# Designing a minibinder against a gene transfer agent family protein

A proline sits on one of the target's helices, offering a small nonpolar ring for a binder to lean against. Around it lie leucine, lysine and glutamine side chains, with strands and an acidic loop completing the site. The target is a gene transfer agent family protein from Paracoccaceae, possibly a single domain of it.

Target sequence: MAGAVDLVWPGGENAFRLGIGELQALQTATGMGPEHLLGLLQLGSWKVEQLEAILRNGLIGGGMEKAEATRLIRQTFSRGFGVALFKPACIQIMQAALYGPEDDPVGELSAVPETVPPDLNTDDGASAASTDLAP

The starting binder was a helical miniprotein of 81 residues.

Starting sequence: MLRRFARLFRIIKNVVKTIWIYYEVARKGEASPEEALREAERLVEEAIRRHPEEAERIRRKGEEELRELRRKLERLRRAAA

This is the structural model for those sequences.
């Protein structure tokens, strides 16, 4: 299913997807556009309700029945996890919805010979996300 | 076969990306370094359990990333002292 991501998160492993309908529901529920919401997640200015809404609507868009999604969210949130631990799933769900999943999962990788992991986030974790600054 | 290979790469990529977002969560003070590391370890174990045919590859990559995460979290603790 296009735009879906399978994530391991504190609630288990599930498929998440925000289609147009789910994005509209999020916009109505939060009063803000999806890019604005993603920005708040990255800045640390989020609300618990926003994390919950992203996860719930993502589960539904990924194919889970509404009652089951509500139950899973309630059970997971009641287990005493620090709420910020839900951010990685939420960020990845929003990014997939806004920018698409990884571009070419299969066709591009077939010819790459570098089995060595030269990807050396060589100590600059923050700048690793900004390596795409180069125009 | 290609589909299986692509699915494994996606699983590993998602796990690795999640680990490094936990680093950012800890760096911003939104969770403790210990909490972030514990959850990252749990996610790797869950991925291994869910994908037994690829468990050795997932474990190798996951433990490599967890070791690096631990180093970066320790650096954060020193800088905060």
């Amino acid at each position: 299913m296009a735009g879906a991501v399978d994530l391991v998160w504190p609630g288990g492993e599930n498929a998440f997807r925000l289609g147009i309908g789910e994005l509209q529901a999020l916009q109505t529920a939060t009063g803000m556009g999806p890019e604005h919401l993603l920005g708040l997640l990255q800045l640390g200015s989020w609300k618990v309700e926003q994390l919950e809404a992203i996860l719930r609507n993502g589960l539904i868009g990924g194919g889970m029945e509404k009652a089951e999604a509500t139950r899973l969210i309630r059970q997971t949130f009641s287990r005493g996890f620090g709420v910020a631990l839900f951010k990685p799933a939420c960020i990845q769900i929003m990014q997939a919805a806004l920018y698409g999943p990884e571009d070419d999962p299969v066709g591009e990788l077939s010819a790459v010979p570098e089995t060595v992991p030269p990807d050396l986030n060589t100590d600059d974790g923050a700048s690793a996300a900004s390596t795409d600054l180069a125009p | 076969m290609l589909r299986r290979f692509a699915r494994l790469f996606r699983i590993i990529k998602n796990v690795v990306k999640t680990i490094w977002i936990y680093y950012e969560v800890a760096r911003k003070g939104e969770a403790s370094p210990e909490e972030a590391l514990r959850e990252a370890e749990r996610l790797v174990e869950e991925a291994i359990r869910r994908h037994p045919e690829e468990a050795e590859r997932i474990r190798r990559k996951g433990e490599e990333e967890l070791r690096e995460l631990r180093r970066k979290l320790e650096r954060l603790r020193r800088a905060a002292a």

Every structure and outcome here was computed, and none was measured. Each trial made replacements in the parent, meaning the best design up to that point, and was compared with it.

## Trial 1: K13→H and E39→I

With K13→H and E39→I, predicted affinity fell sharply. In the parent, K13 on helix 1 formed a salt bridge with target E102, and E39 on helix 2 rested against target L85. Histidine is mostly uncharged and may have weakened the bridge, but the variant had no reliable pose in which to check.

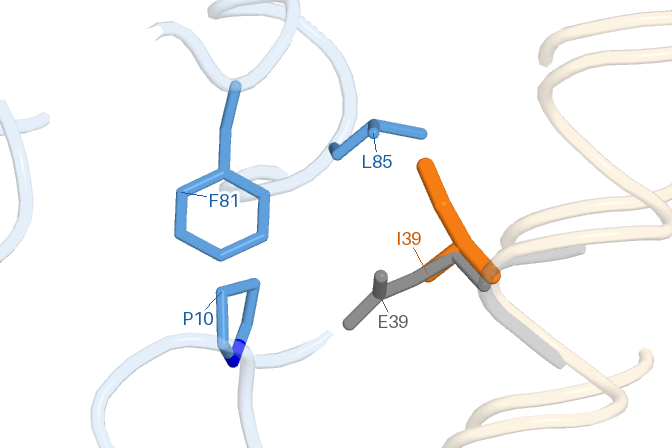
E39→I near target P10, F81 and L85, overlaid on the parent's pose, with the old side chain gray, the new one orange and target residues blue. Each close-up shows one of several predicted models, with close polar atoms joined by dashes; the description keeps to bonds found in a majority of the models.

## Trial 2: T18→G, V25→Q and R42→E

The variant carrying T18→G, V25→Q and R42→E ranked far lower. On helix 1, T18 had touched the target's proline, P88, and hydrogen-bonded to its Q92, while V25 lay against its K87. R42 only grazed target F81. The new binding mode was uncertain, though glycine's lack of a side chain and its tendency to loosen helices offer one plausible explanation.

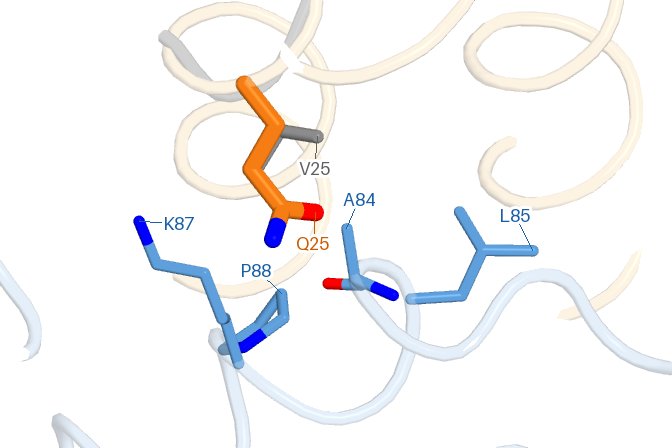
V25→Q near target A84, L85, K87 and P88, overlaid on the parent's pose.

## Trial 3: A31→G and E64→R

Predicted affinity fell after A31→G and E64→R. A31, in a binder loop, had just brushed target L85, and E64 on helix 3 had no lasting target contact. The variant could not be placed with confidence, and such marginal contacts do not explain the loss.

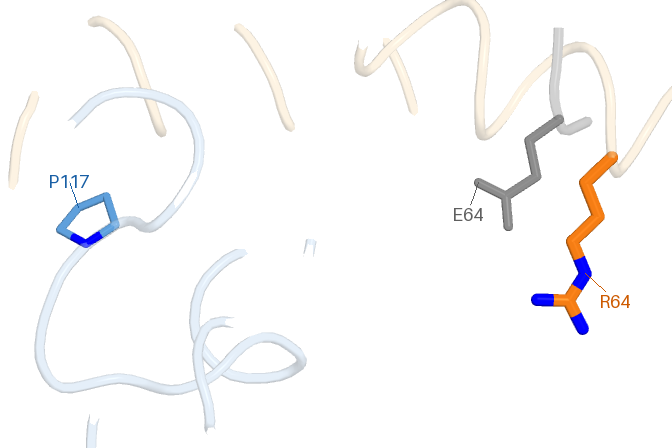
E64→R with target P117.

## Trial 4: K28→E, E39→K and E46→D

Together, K28→E, E39→K and E46→D ranked much lower. Binder K28 had hydrogen-bonded to the backbone of target Q42, close to the like charge of target K87. Glutamate could ease that repulsion but cannot donate the bond. On helix 2, E39 and E46 had leaned on target L85 and V8. No dependable pose emerged to show which change mattered.

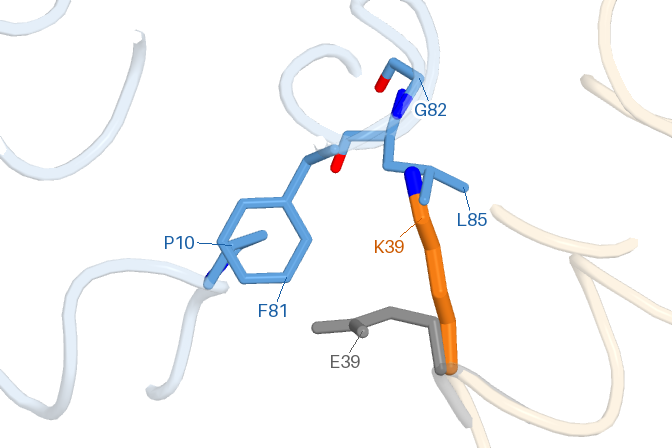
E39→K near target P10, F81, G82 and L85, overlaid on the parent's pose.

## Trial 5: N14→F and T18→Y

Two aromatic replacements on helix 1, N14→F and T18→Y, brought a large fall in predicted affinity. N14 had hydrogen-bonded to the backbone of target D6 and touched target L7, while T18 met target P88 and Q92. Phenylalanine cannot keep that backbone bond, and two rings may have crowded the interface, although the variant's placement was unresolved.

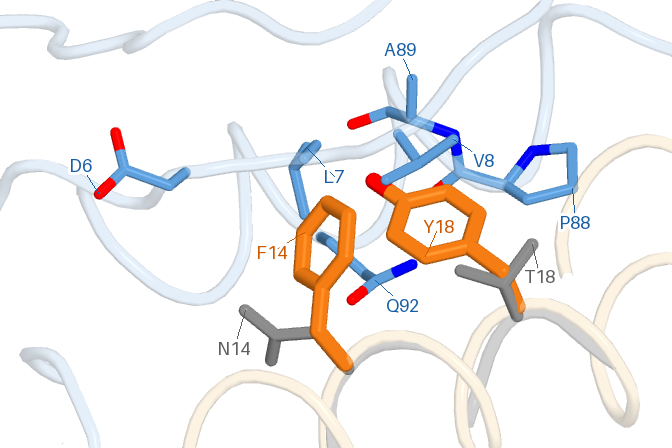
T18→Y and N14→F near target D6, L7, V8, P88, A89 and Q92, overlaid on the parent's pose.

## Trial 6: K17→R and E39→M

The pair K17→R and E39→M ranked lower, so the starting design remained the parent. K17 had lain against target Q92 and hydrogen-bonded to target Q95, and E39 had contacted target L85. Arginine and methionine could in principle fill these roles, and without a trustworthy pose the result went unexplained.

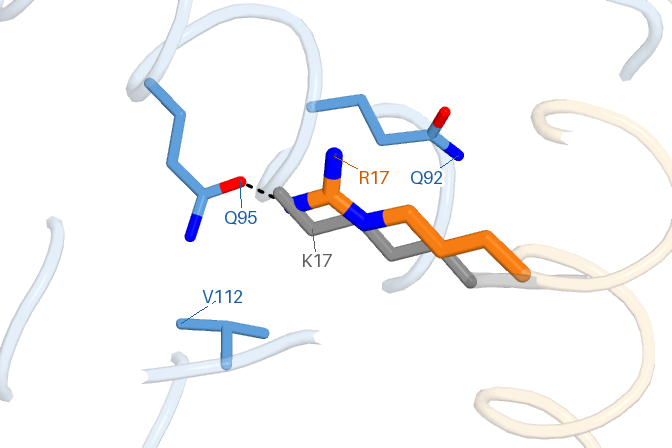
K17→R with target Q92, Q95 and V112.

## Trial 7: I11→L, K13→R and W20→Q

Predicted affinity rose sharply with I11→L, K13→R and W20→Q, and all three were carried forward. R13 kept the salt bridge to target E102 and also settled against that residue, as arginine's broad, flat charged group is suited to do. Binder positions 11 and 20 had no persistent target contact before or after. The binder also shifted on the target, so they may have acted indirectly, and arginine cannot take sole credit.

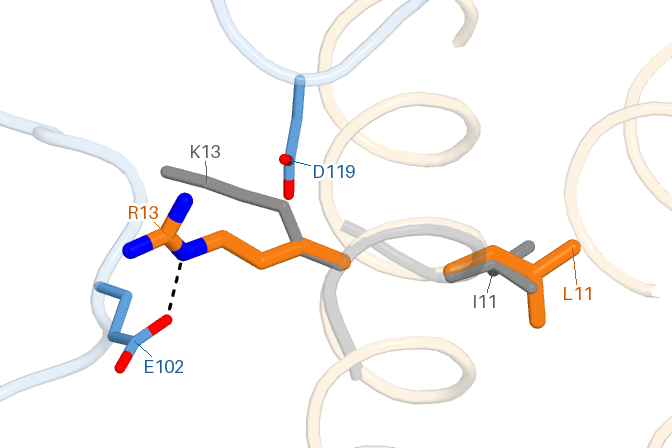
K13→R and I11→L with target E102 and D119, the old binder overlaid on the new pose.

## Trial 8: L2→Y and R42→I

L2→Y with R42→I ranked lower than the new parent. Y2 reached target P113, where leucine had held no contact, but I42 lost arginine's packing against target F81. Binder R10 switched its salt bridge from target D103 to D104, and R13 gained a hydrogen bond to the backbone of target D103. The added contacts apparently did not offset what was lost.

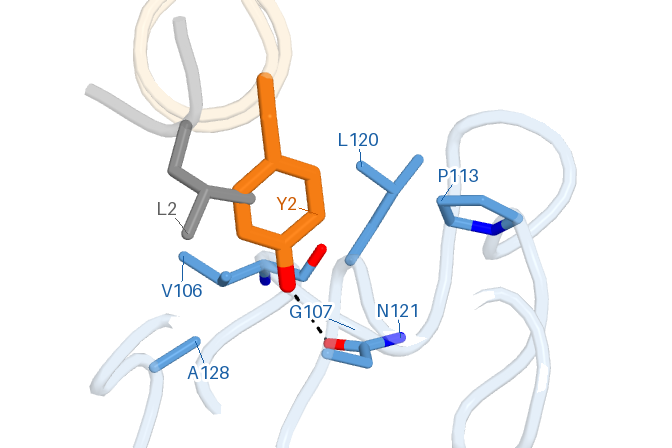
L2→Y with target V106, G107, P113, L120, N121 and A128, the old binder overlaid on the new pose.

## Trial 9: F9→I, R13→Y and R42→I

Combining F9→I, R13→Y and R42→I lowered predicted affinity. Y13 hydrogen-bonded to target E102 and spread over that residue, D104 and P105, but the salt bridge was gone. I42 again missed target F81, position 9 stayed out of steady contact, and the pose moved. Broader packing may be a poor substitute for positive charge beside an acidic loop, though tyrosine was not tested alone.

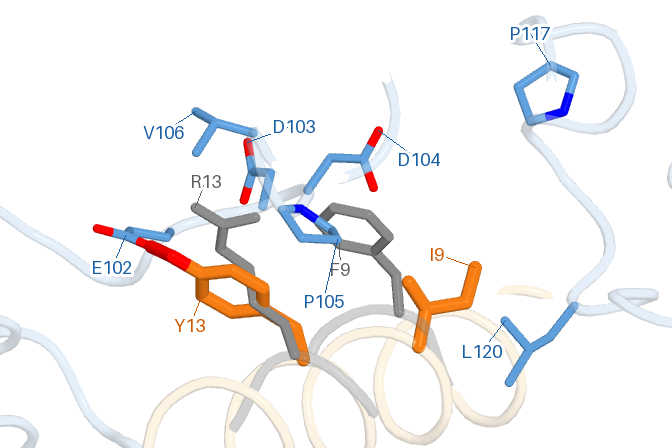
R13→Y and F9→I with target E102, D103, D104, P105, V106, P117 and L120.

## Trial 10: K17→R and K61→R

The variant with K17→R and K61→R ranked higher and became the parent. R17 preserved lysine's contacts with target Q92 and Q95 and its salt bridge to target E102. On helix 3, position 61 lost a faint contact with target D119. The pose shifted, and binder R13 gained a hydrogen bond to the backbone of target D103, so the benefit may have come from a better overall fit.

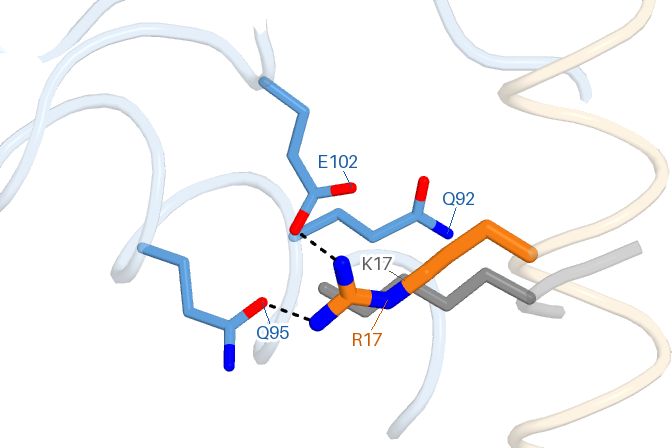
K17→R with target Q92, Q95 and E102.

## Trial 11: I21→L and E39→M

Predicted affinity rose with I21→L and E39→M, and both were kept. L21 held isoleucine's contacts with target P88 and I91 and extended to Q92. M39 added target P10 to glutamate's contacts with F81 and L85, a nonpolar patch that should suit a flexible, uncharged side chain. Binder V25 moved from target K87 to P88, while T18 left P88 and R13 lost its bond to target D103.

The parent now held both replacements that had ranked lower in trial 6, suggesting that their effect depended on the surrounding sequence.

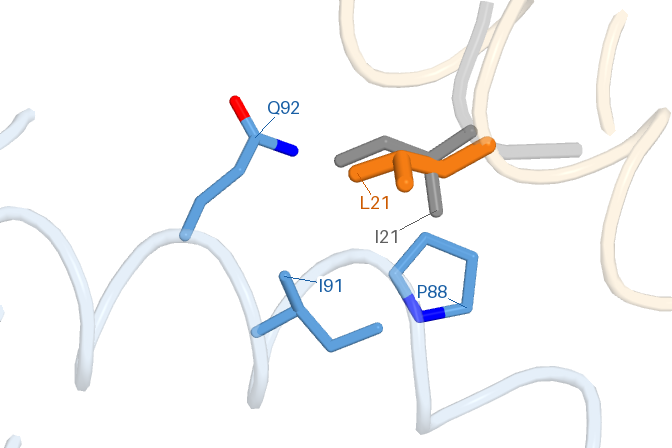
I21→L with target P88, I91 and Q92.

## Trial 12: R13→H and T18→Y

A lower rank followed R13→H and T18→Y. H13 still touched and hydrogen-bonded to target E102, though arginine's bond had been to the backbone. Y18 gave up threonine's bond to target Q92, gaining one to the backbone of L85 and packing against W9, P88 and A89. Reduced positive charge or the bulky ring could have been responsible, as each had appeared in an earlier variant that ranked lower.

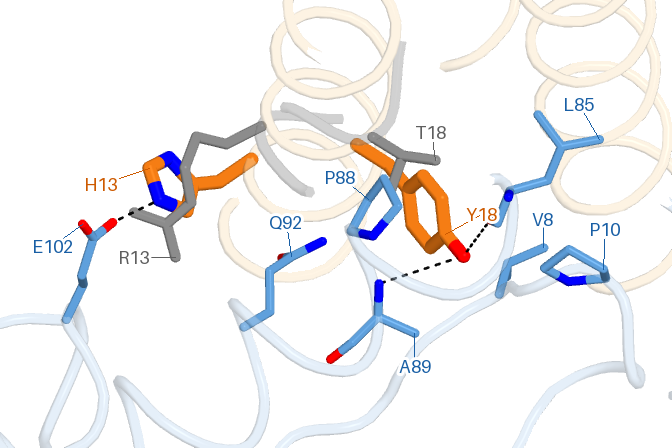
T18→Y and R13→H with target V8, P10, L85, P88, A89, Q92 and E102.

## Trial 13: F9→N and L43→R

After F9→N and L43→R, predicted affinity fell steeply. Binder F9 had only skimmed target D103, but binder L43 had covered target V8, W9 and P10, and arginine retained just V8. The pose shifted, breaking N14's contacts with target D6 and L7 and K28's bond to target Q42, while contacts formed elsewhere with target V8, A84 and L85. Placing a charge against a nonpolar patch was the likelier cause.

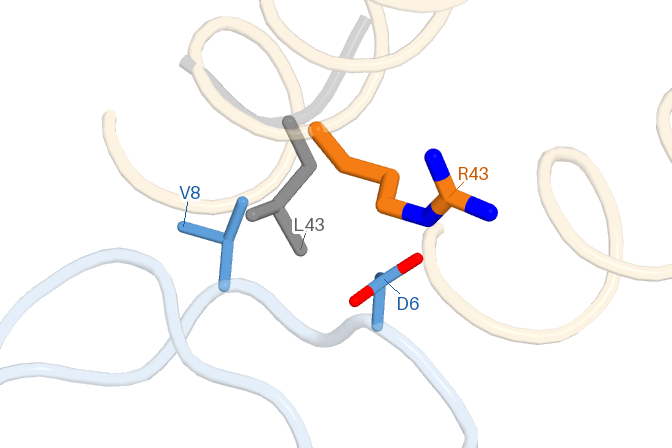
L43→R with target D6 and V8, the old binder overlaid on the new pose.

## Trial 14: R17→Y and R42→Q

R17→Y and R42→Q left the ranking essentially unchanged, and the parent stayed. Y17 exchanged the salt bridge with target E102 for packing against Q92 and Q95 and a hydrogen bond to Q95. Glutamine at binder position 42 kept only a light touch on target F81 but removed a positive charge near target R79. Gains and losses may have balanced.

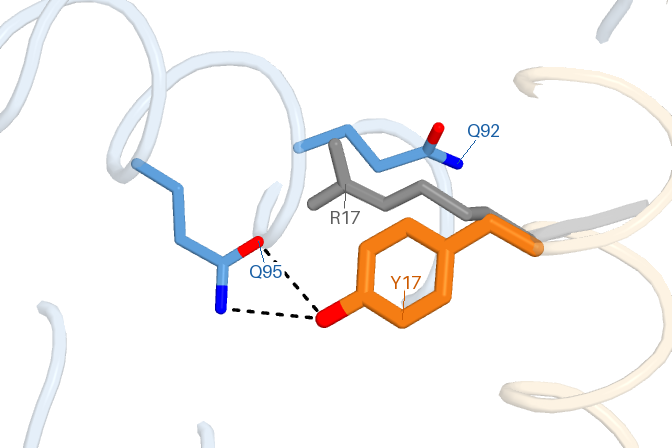
R17→Y with target Q92 and Q95, the old binder overlaid on the new pose.

## Trial 15: R17→K, Y22→R and E35→D

The combination of R17→K, Y22→R and E35→D ranked far lower. R17 had paired with target E102, and E35 had grazed target G82 and L85. Y22 had covered target L85 and P88 and hydrogen-bonded to the L85 backbone. Since lysine had served at position 17 before, a new charge at position 22 was the stronger suspect, but no convincing pose was available to confirm this.

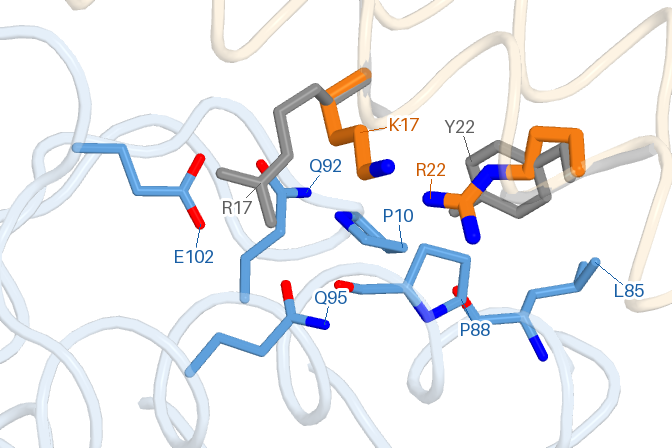
R17→K and Y22→R near target P10, L85, P88, Q92, Q95 and E102, overlaid on the parent's pose.

## Trial 16: V25→H, E30→M and A31→I

Predicted affinity dropped with V25→H, E30→M and A31→I. In the binder's loop, E30 had hydrogen-bonded to target W46 and formed a salt bridge with target K87, whereas methionine made only glancing contacts. H25 traded target A84 and P88 for K87, and L21 lost target I91. I31 gained packing on target A84 and L85, and V15 on V8, but these perhaps could not replace the polar anchor.

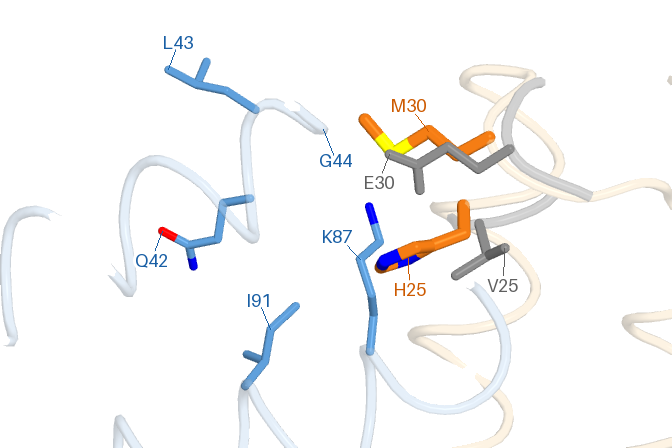
E30→M and V25→H with target Q42, L43, G44, K87 and I91, the old binder overlaid on the new pose.

## Trial 17: N14→T and Y22→L

With N14→T and Y22→L, predicted affinity held about level, and neither replacement was kept. Threonine reproduced asparagine's bond to the backbone of target D6 and its contact with L7. L22 stayed against target P88 but lost both packing and hydrogen bonding to L85. New contacts from binder L11 to target E13 and from binder V15 to target V8 may have compensated.

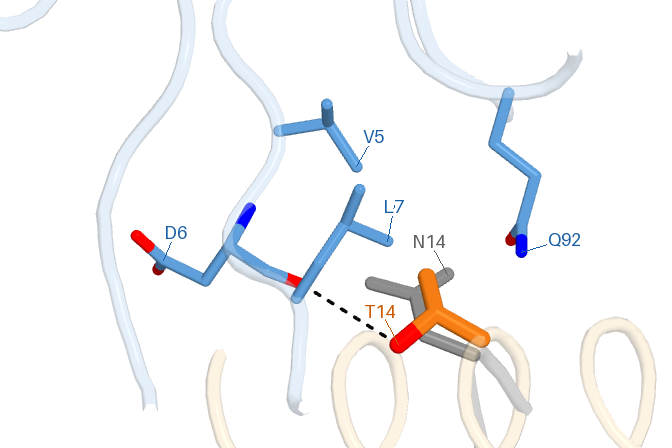
N14→T with target V5, D6, L7 and Q92, the old binder overlaid on the new pose.

## The final design

The best design came from trial 11 and carried I11→L, K13→R, K17→R, W20→Q, I21→L, E39→M and K61→R. It ranked far higher than the start, with a confidently predicted interface.

Final sequence: MLRRFARLFRLIRNVVRTIQLYYEVARKGEASPEEALRMAERLVEEAIRRHPEEAERIRRRGEEELRELRRKLERLRRAAA

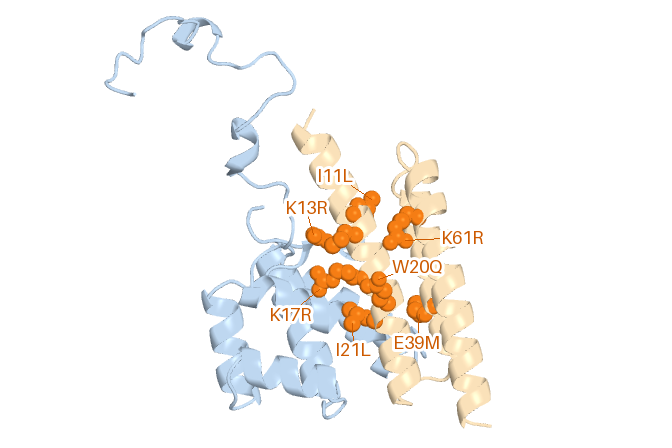
The whole final complex, with the target pale blue, the binder pale orange and side chains that differ from the start as orange spheres.

## What this target wants from a binder

The predictions favor a nonpolar center. Binder L21, Y22 and V25 surrounded target P88, while binder M39 and L43 covered target V8, W9, P10, F81 and L85. Leucine was tolerated at position 22, but variants with arginine at 22 or 43 ranked far lower.

Around that center, they favor matched polar groups: binder R10, R13 and R17 facing the acidic loop at target E102 to D104, and binder E30 meeting target W46 and K87. Position 17 also tolerated tyrosine. Small hydrogen-bonding residues suited binder positions 14 and 18, beside target D6 and Q92, and binder K28 supplied a bond to the backbone of target Q42.

The predictions argue against aromatic rings at binder positions 13, 14 and 18, isoleucine at 42, and removing the acid at 30. Because replacements always came in groups, each of these preferences remains an inference.